# Tuning a minibinder against Holliday junction resolvase

Our target is a Holliday junction resolvase, with this sequence: MVDPRAKGAEGERQVRDLLKGHTGLAFERVPMSGALDYLKGDIFLPNMHNNYCIEVKFYKDSHFNDKILTALKSNIFIRWWDQTTEQAKKAGAKPALFFKYNRSKIFVAQRDEPENGLNYMYVSHLGCYVSLAHEWILLENPSFTNG

We start from this 94-residue minibinder: MSELKFEPLPKEKEDELLKKPDGVVIEFVTGKGTVLRFYFFVEDDKVHVKNYEKFEELRERIASDEELVKEFEEAVESGDYLAFFFALFIAFVS

Folding the sequences together gives this model.
Amino acid sequence: MVDPRAKGAEGERQVRDLLKGHTGLAFERVPMSGALDYLKGDIFLPNMHNNYCIEVKFYKDSHFNDKILTALKSNIFIRWWDQTTEQAKKAGAKPALFFKYNRSKIFVAQRDEPENGLNYMYVSHLGCYVSLAHEWILLENPSFTNG
Amino acid sequence: MSELKFEPLPKEKEDELLKKPDGVVIEFVTGKGTVLRFYFFVEDDKVHVKNYEKFEELRERIASDEELVKEFEEAVESGDYLAFFFALFIAFVS
Repeated sequence: MVDPRAKGAEGERQVRDLLKGHTGLAFERVPMSGALDYLKGDIFLPNMHNNYCIEVKFYKDSHFNDKILTALKSNIFIRWWDQTTEQAKKAGAKPALFFKYNRSKIFVAQRDEPENGLNYMYVSHLGCYVSLAHEWILLENPSFTNG
Repeated sequence: MSELKFEPLPKEKEDELLKKPDGVVIEFVTGKGTVLRFYFFVEDDKVHVKNYEKFEELRERIASDEELVKEFEEAVESGDYLAFFFALFIAFVS
């Protein structure tokens, strides 16, 4: 099994670059130490107000979820979403979870109902809206900062 | 790894099962506002699906696309049933 931390760093760089490319904003990776309580998540805008707490989860394998049909609360996406919402609450920001499985495209899960022609999946149990990340950024043009 | 068993939600049990709090509603929504709604209820080793005919239609659409077949199989093998629905979502909006 590949070291999850090593995979996480690569995924963080991919999401950082996706966000930079589509928005022109200077997104960076949060320092690994996480020394500041209000700087939660994996990706952020230095020296700017951050409207979103951005978490990144790229995994190839979920071996710990052997009872997939009977373990809704143990589902890895639900764990990722719960972590993201908890970190966003601590940061006073909106949750944005960027994720993918294996070779899939990058998805985003977030709380605001899309309004601008986005194709999305709504997971009523979690109250979250899931879409392709690049389409969300392009079509919904989220306000990542106040200025 | 056991393959997921998806079956129609039995009509004689529908009213009872739809009241249970452990059911999951998944909605696929297009930019035009088309809504495709599924209700999933897990019992033993089976997943009971309301709107099963549309669910199977999407699975067959995936079967005709080599790239989607690969994504679908990998999602099922991951053991994460929501990853499986992300593959169905891609098939729906493609």

Let's look at the site. The binder's second strand pairs with the target's backbone at Y120, Y122 and S124. Beside it, the binder's fourth helix covers a hydrophobic patch that includes target F77, F99, Y101, F107, M121 and V130.

Every structure and outcome here reflects how a prediction model sees the interface, and none comes from an experiment. Each step is compared with the parent, meaning the best design so far.

## Step 1: F86K

We begin in the fourth helix, where binder F86 touches all the patch residues just named. With lysine there, the modelled interaction gets much weaker. K86 keeps only target F107, and binder D80 loses hydrogen bonds as well. A slender, charged side chain is probably a poor substitute for a ring in such oily surroundings.

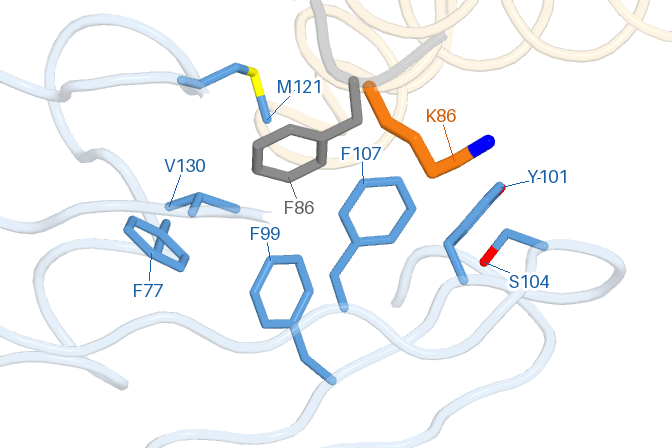
F86K among target F77, F99, Y101 and F107, with the old side chain gray, the new one orange and target residues blue. Dashes in these pictures mark polar contacts in a single prediction; the text goes by what most predictions agree on, which may be fewer bonds.

## Step 2: G31K

Binder G31, in a loop after the pairing strand, makes a backbone hydrogen bond to target N119. The lysine variant outperforms the parent in silico, so we carry it forward. K31 keeps that bond, rests against target G117, L118 and N119, and forms a salt bridge with E135. It seems to reach surface that glycine leaves unused.

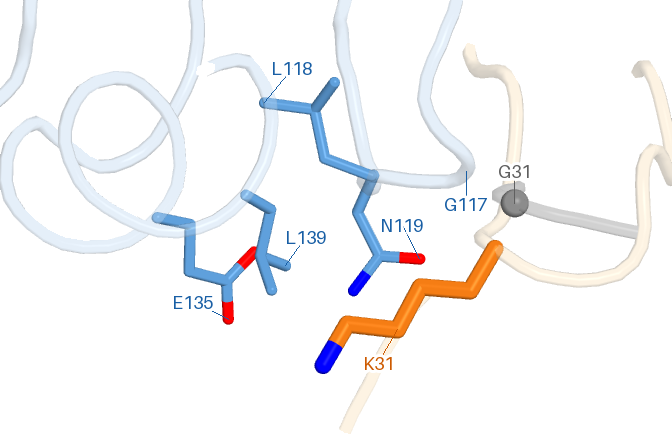
G31K beside target G117, L118, N119 and E135.

## Step 3: D80K

Next, lysine replaces binder D80, a loop residue hydrogen-bonded to target N75 and Y101. This is expected to reduce affinity sharply. K80 meets target D61 instead, the binder shifts, and its fourth helix loses touch with target F77. The aspartate may hold that helix in place by accepting hydrogen bonds, which lysine's side chain cannot do.

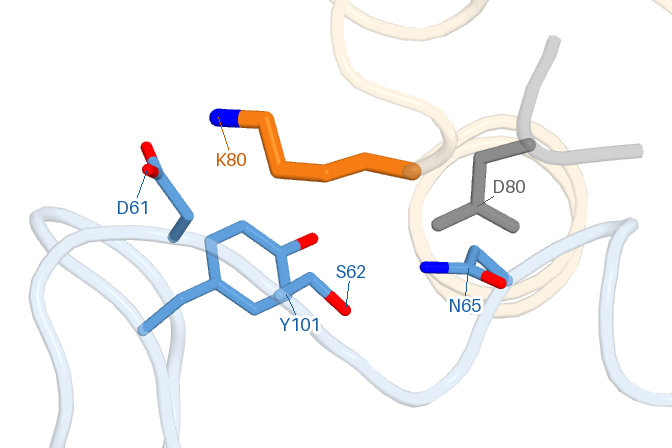
D80K near target D61, S62, N65 and Y101, with the old binder overlaid on the new pose.

## Step 4: F86M

Back to binder F86, which in this parent touches target F77, F99, Y101, M121 and V130. With methionine, the design scores far below the parent. The binder moves, and M86 contacts target F107, M121 and V130 but misses the other aromatics. Together with the lysine result, this suggests that the ring's shape matters as well as its hydrophobicity.

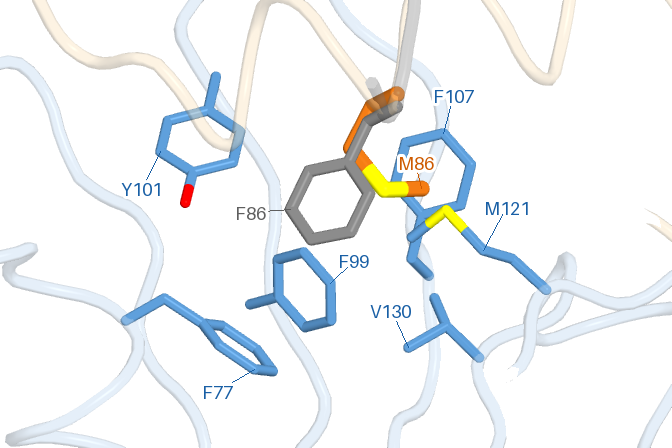
F86M amid target F77, F99, Y101, F107, M121 and V130.

## Step 5: E73K and Y81F

Binder E73, in the third helix, grazes target N102, while Y81, in the fourth, leans on target L72. The doubly substituted design is predicted to bind worse. F81 still meets L72, K73 has no lasting partner, and binder I90 loses target L132. We can't separate the charge reversal from the missing hydroxyl.

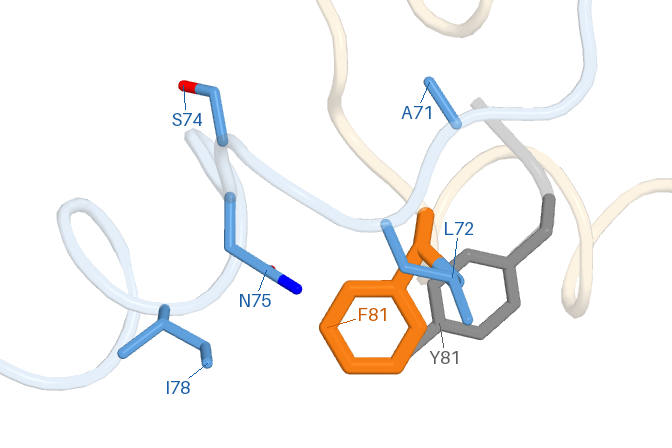
Y81F with target L72, S74, N75 and I78.

## Step 6: V25I and R59L

Binder V25 pairs through its backbone with target S124, and R59, in the second helix, has no regular target contact. Together, these substitutions underperform by a wide margin in silico. I25 keeps the bonds, but the binder settles differently, with its E74 replacing K70 against target R103. Either substitution could be behind the move.

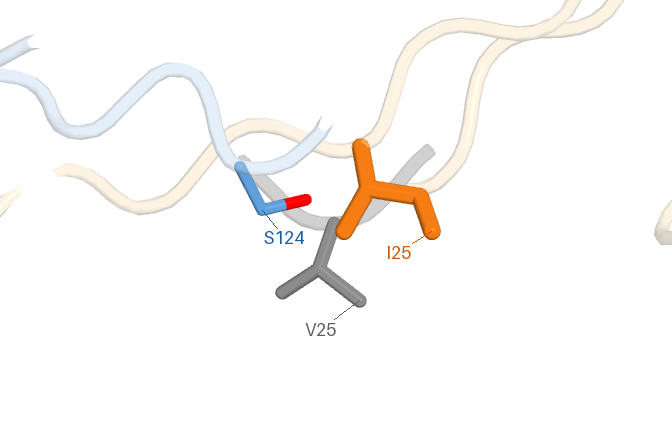
V25I next to target S124.

## Step 7: I26V and T30S

Here two binder side chains each lose a carbon: strand residue I26, which lies on target M121, and loop residue T30, which brushes target L118 and N119. The modelled interaction weakens. Both keep their partners, though binder I90 slips off target L132. Looser packing is plausible, but this step can't tell us which substitution matters.

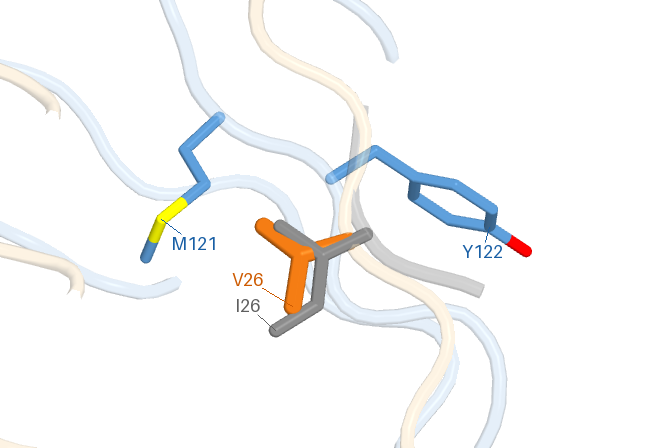
I26V beside target M121 and Y122.

## Step 8: F85L

Binder F85, in the fourth helix, only skims target M121 in this parent. Leucine is expected to reduce affinity greatly. L85 does sit against M121, yet binder D80 loses its bond to target Y101, and binder I90 loses target L132. Perhaps the ring helps seat the whole helix.

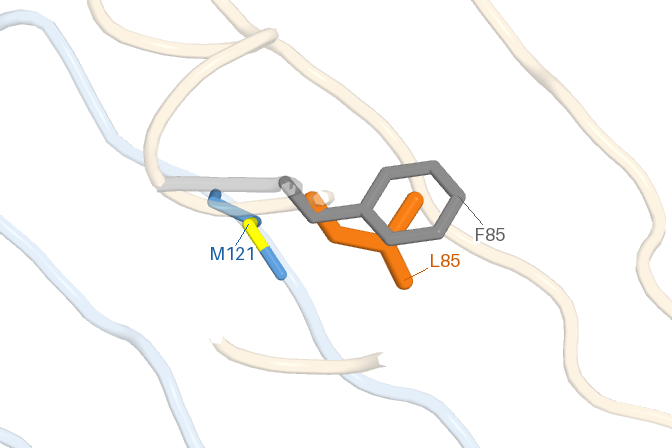
F85L with target M121.

## Step 9: L68F

In the third helix, phenylalanine replaces binder L68, which just reaches target K105. The result scores well below the parent. F68 finds no stable target contact, and the binder shifts, separating its D80 from target Y101 and its L82 from target F77. The larger ring may disturb the binder's own packing.

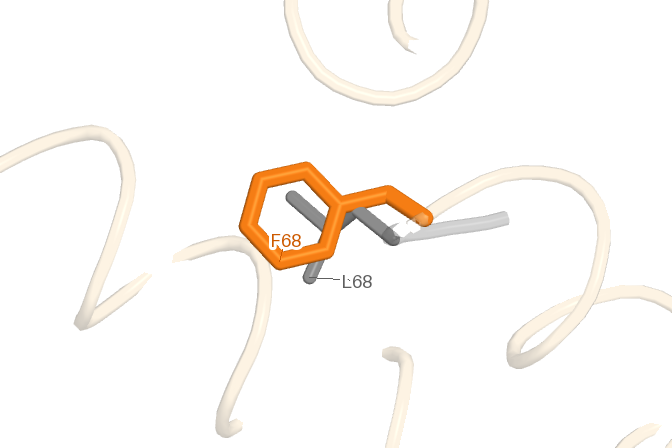
L68F, with the old binder overlaid on the new pose and no target residue near enough to draw.

## Step 10: S78P and Y81R

Binder S78, in the third helix, hydrogen-bonds to target Y59, and Y81 rests on target L72. Predicted binding is worse with this pair. P78 loses the bond, R81 turns to target N65, and the binder is displaced. Proline could strain the helix, or arginine could suit the leucine poorly; we haven't isolated either.

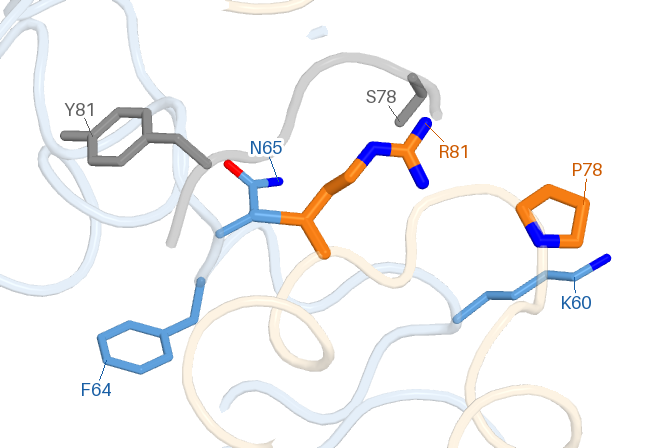
Y81R and S78P near target K60, F64 and N65, with the old binder overlaid on the new pose.

## Step 11: K11E and V25I

Binder K11, in the first helix, has no consistent target partner, and V25, as we saw, pairs with target S124. This combination is expected to enhance affinity, and it becomes the parent. E11 stays out of contact and I25 keeps the same bonds, so the contacts don't explain the gain. Since V25I also features in the loss at step 6, we can't credit it alone.

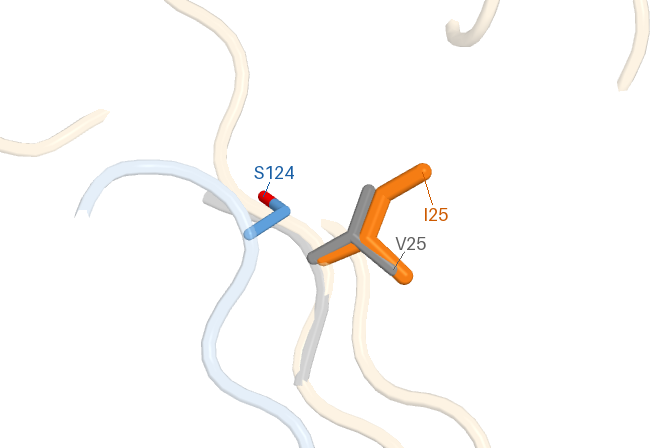
V25I alongside target S124.

## Step 12: L4D and F28L

Binder L4 sits in a loop without a settled target contact, while F28, on the pairing strand, presses against target M121. Substituting both makes the modelled interaction far weaker. L28 still touches M121, but binder Y81 loses a hydrogen bond to target H125, and binder L82 loses target I78. The effect may be indirect, and could come from either substitution.

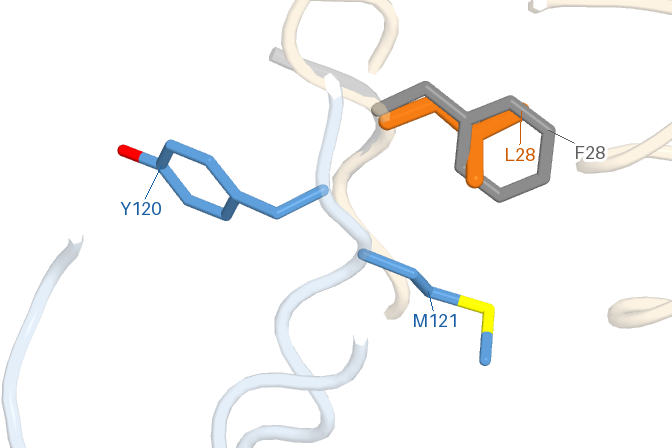
F28L near target Y120 and M121.

## Step 13: T30S

Now we take T30S alone, at a binder loop position that lightly touches target N119. The design is predicted to bind much worse. S30 grazes target L118 and N119, so the contacts offer little explanation. Threonine's branched side chain might steady the loop as it leaves the strand.

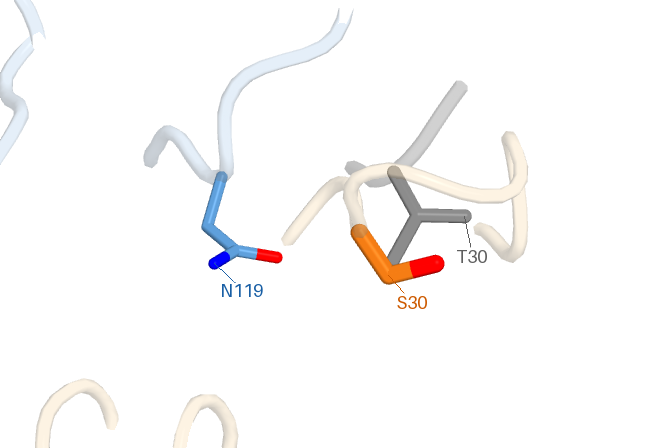
T30S beside target N119.

## Step 14: F28L

F28L also returns by itself, replacing the binder ring that lies on target M121. It scores below the parent. Leucine keeps that contact but may fill the space less well. The larger loss in step 12, from the same parent, suggests that L4D adds a cost there.

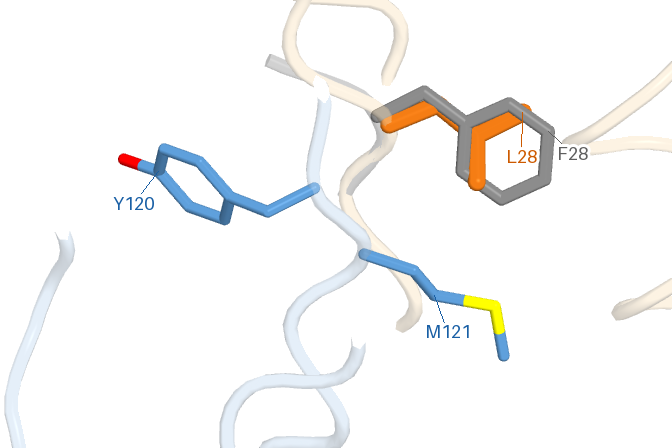
F28L with target Y120 and M121.

## Step 15: L82M and V93I

Both substitutions fall in the binder's fourth helix, where L82 touches target N75, F77 and I78, and V93 touches target N119. Predicted binding is essentially unchanged, and we keep the parent. M82 trades target I78 for V123, I93 adds target L132, and binder Y81 loses target L72. These hydrophobic swaps may each be tolerated, or they may cancel.

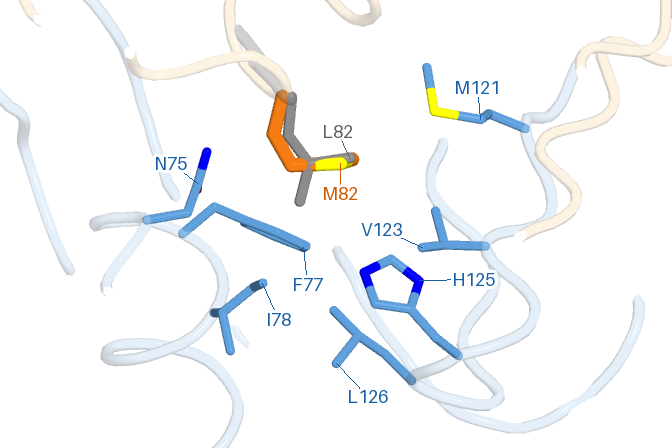
L82M among target N75, F77, I78 and V123.

## Step 16: E27I and F72L

Binder E27 pairs with target Y122 and lies against it, while F72, in the third helix, touches target Y101 and F107. In silico, the variant underperforms. I27 preserves the strand contacts, but L72 falls out of contact, and binder F86 loses target F107. That points toward the missing ring, although neither substitution is tested alone.

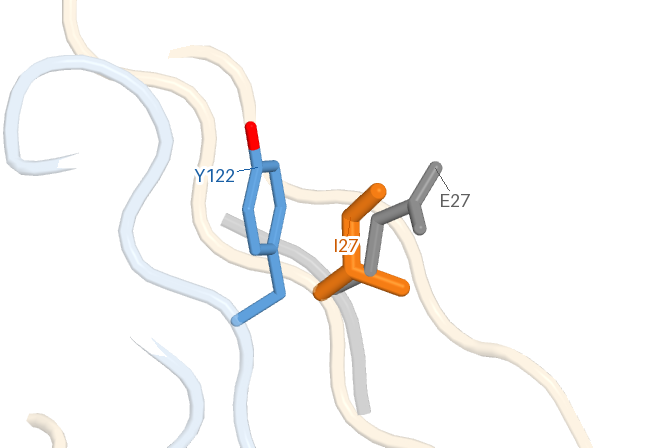
E27I next to target Y122.

## The resulting design

The best design comes from step 11 and carries K11E, V25I and G31K. It is predicted to bind far better than the starting design, and its interface is modelled with confidence.

Here is its sequence: MSELKFEPLPEEKEDELLKKPDGVIIEFVTKKGTVLRFYFFVEDDKVHVKNYEKFEELRERIASDEELVKEFEEAVESGDYLAFFFALFIAFVS

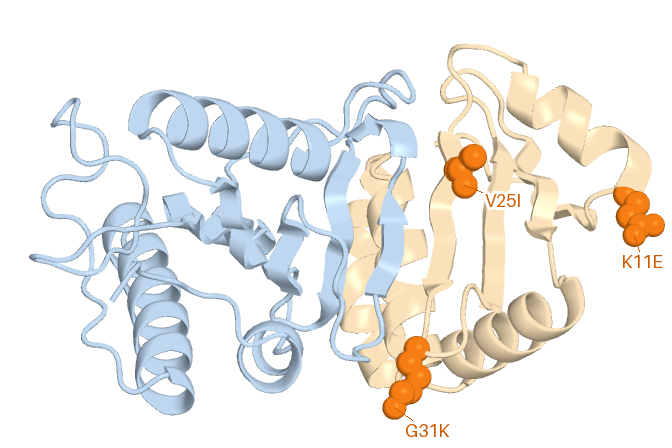
The final complex, with the target pale blue, the binder pale orange and the side chains from K11E, V25I and G31K as orange spheres.

## What this target wants from a binder

So what do the predictions favor? First, a strand whose backbone, at binder positions 25, 27 and 29, pairs with target S124, Y122 and Y120. In the following loop they prefer threonine to serine at 30, and lysine to glycine at 31, although in the final model that lysine retains only its contact with target G117.

Second, they favor aromatic bulk over the hydrophobic patch. Binder F86 is central, and neither lysine nor methionine replaces it. Binder F28 and F85, both against target M121, score above leucine, and F72 probably contributes too.

Third, they favor aspartate at binder position 80, hydrogen-bonded to target N75 and Y101. Binder positions 82 and 93 look more forgiving, at least of a joint hydrophobic swap.

The predictions argue against putting charge into the patch, giving up the rings around it, or reversing the charge at 80. And be careful with residues that hardly meet the target: at binder positions 30 and 68, even a conservative-looking substitution carries a large predicted cost.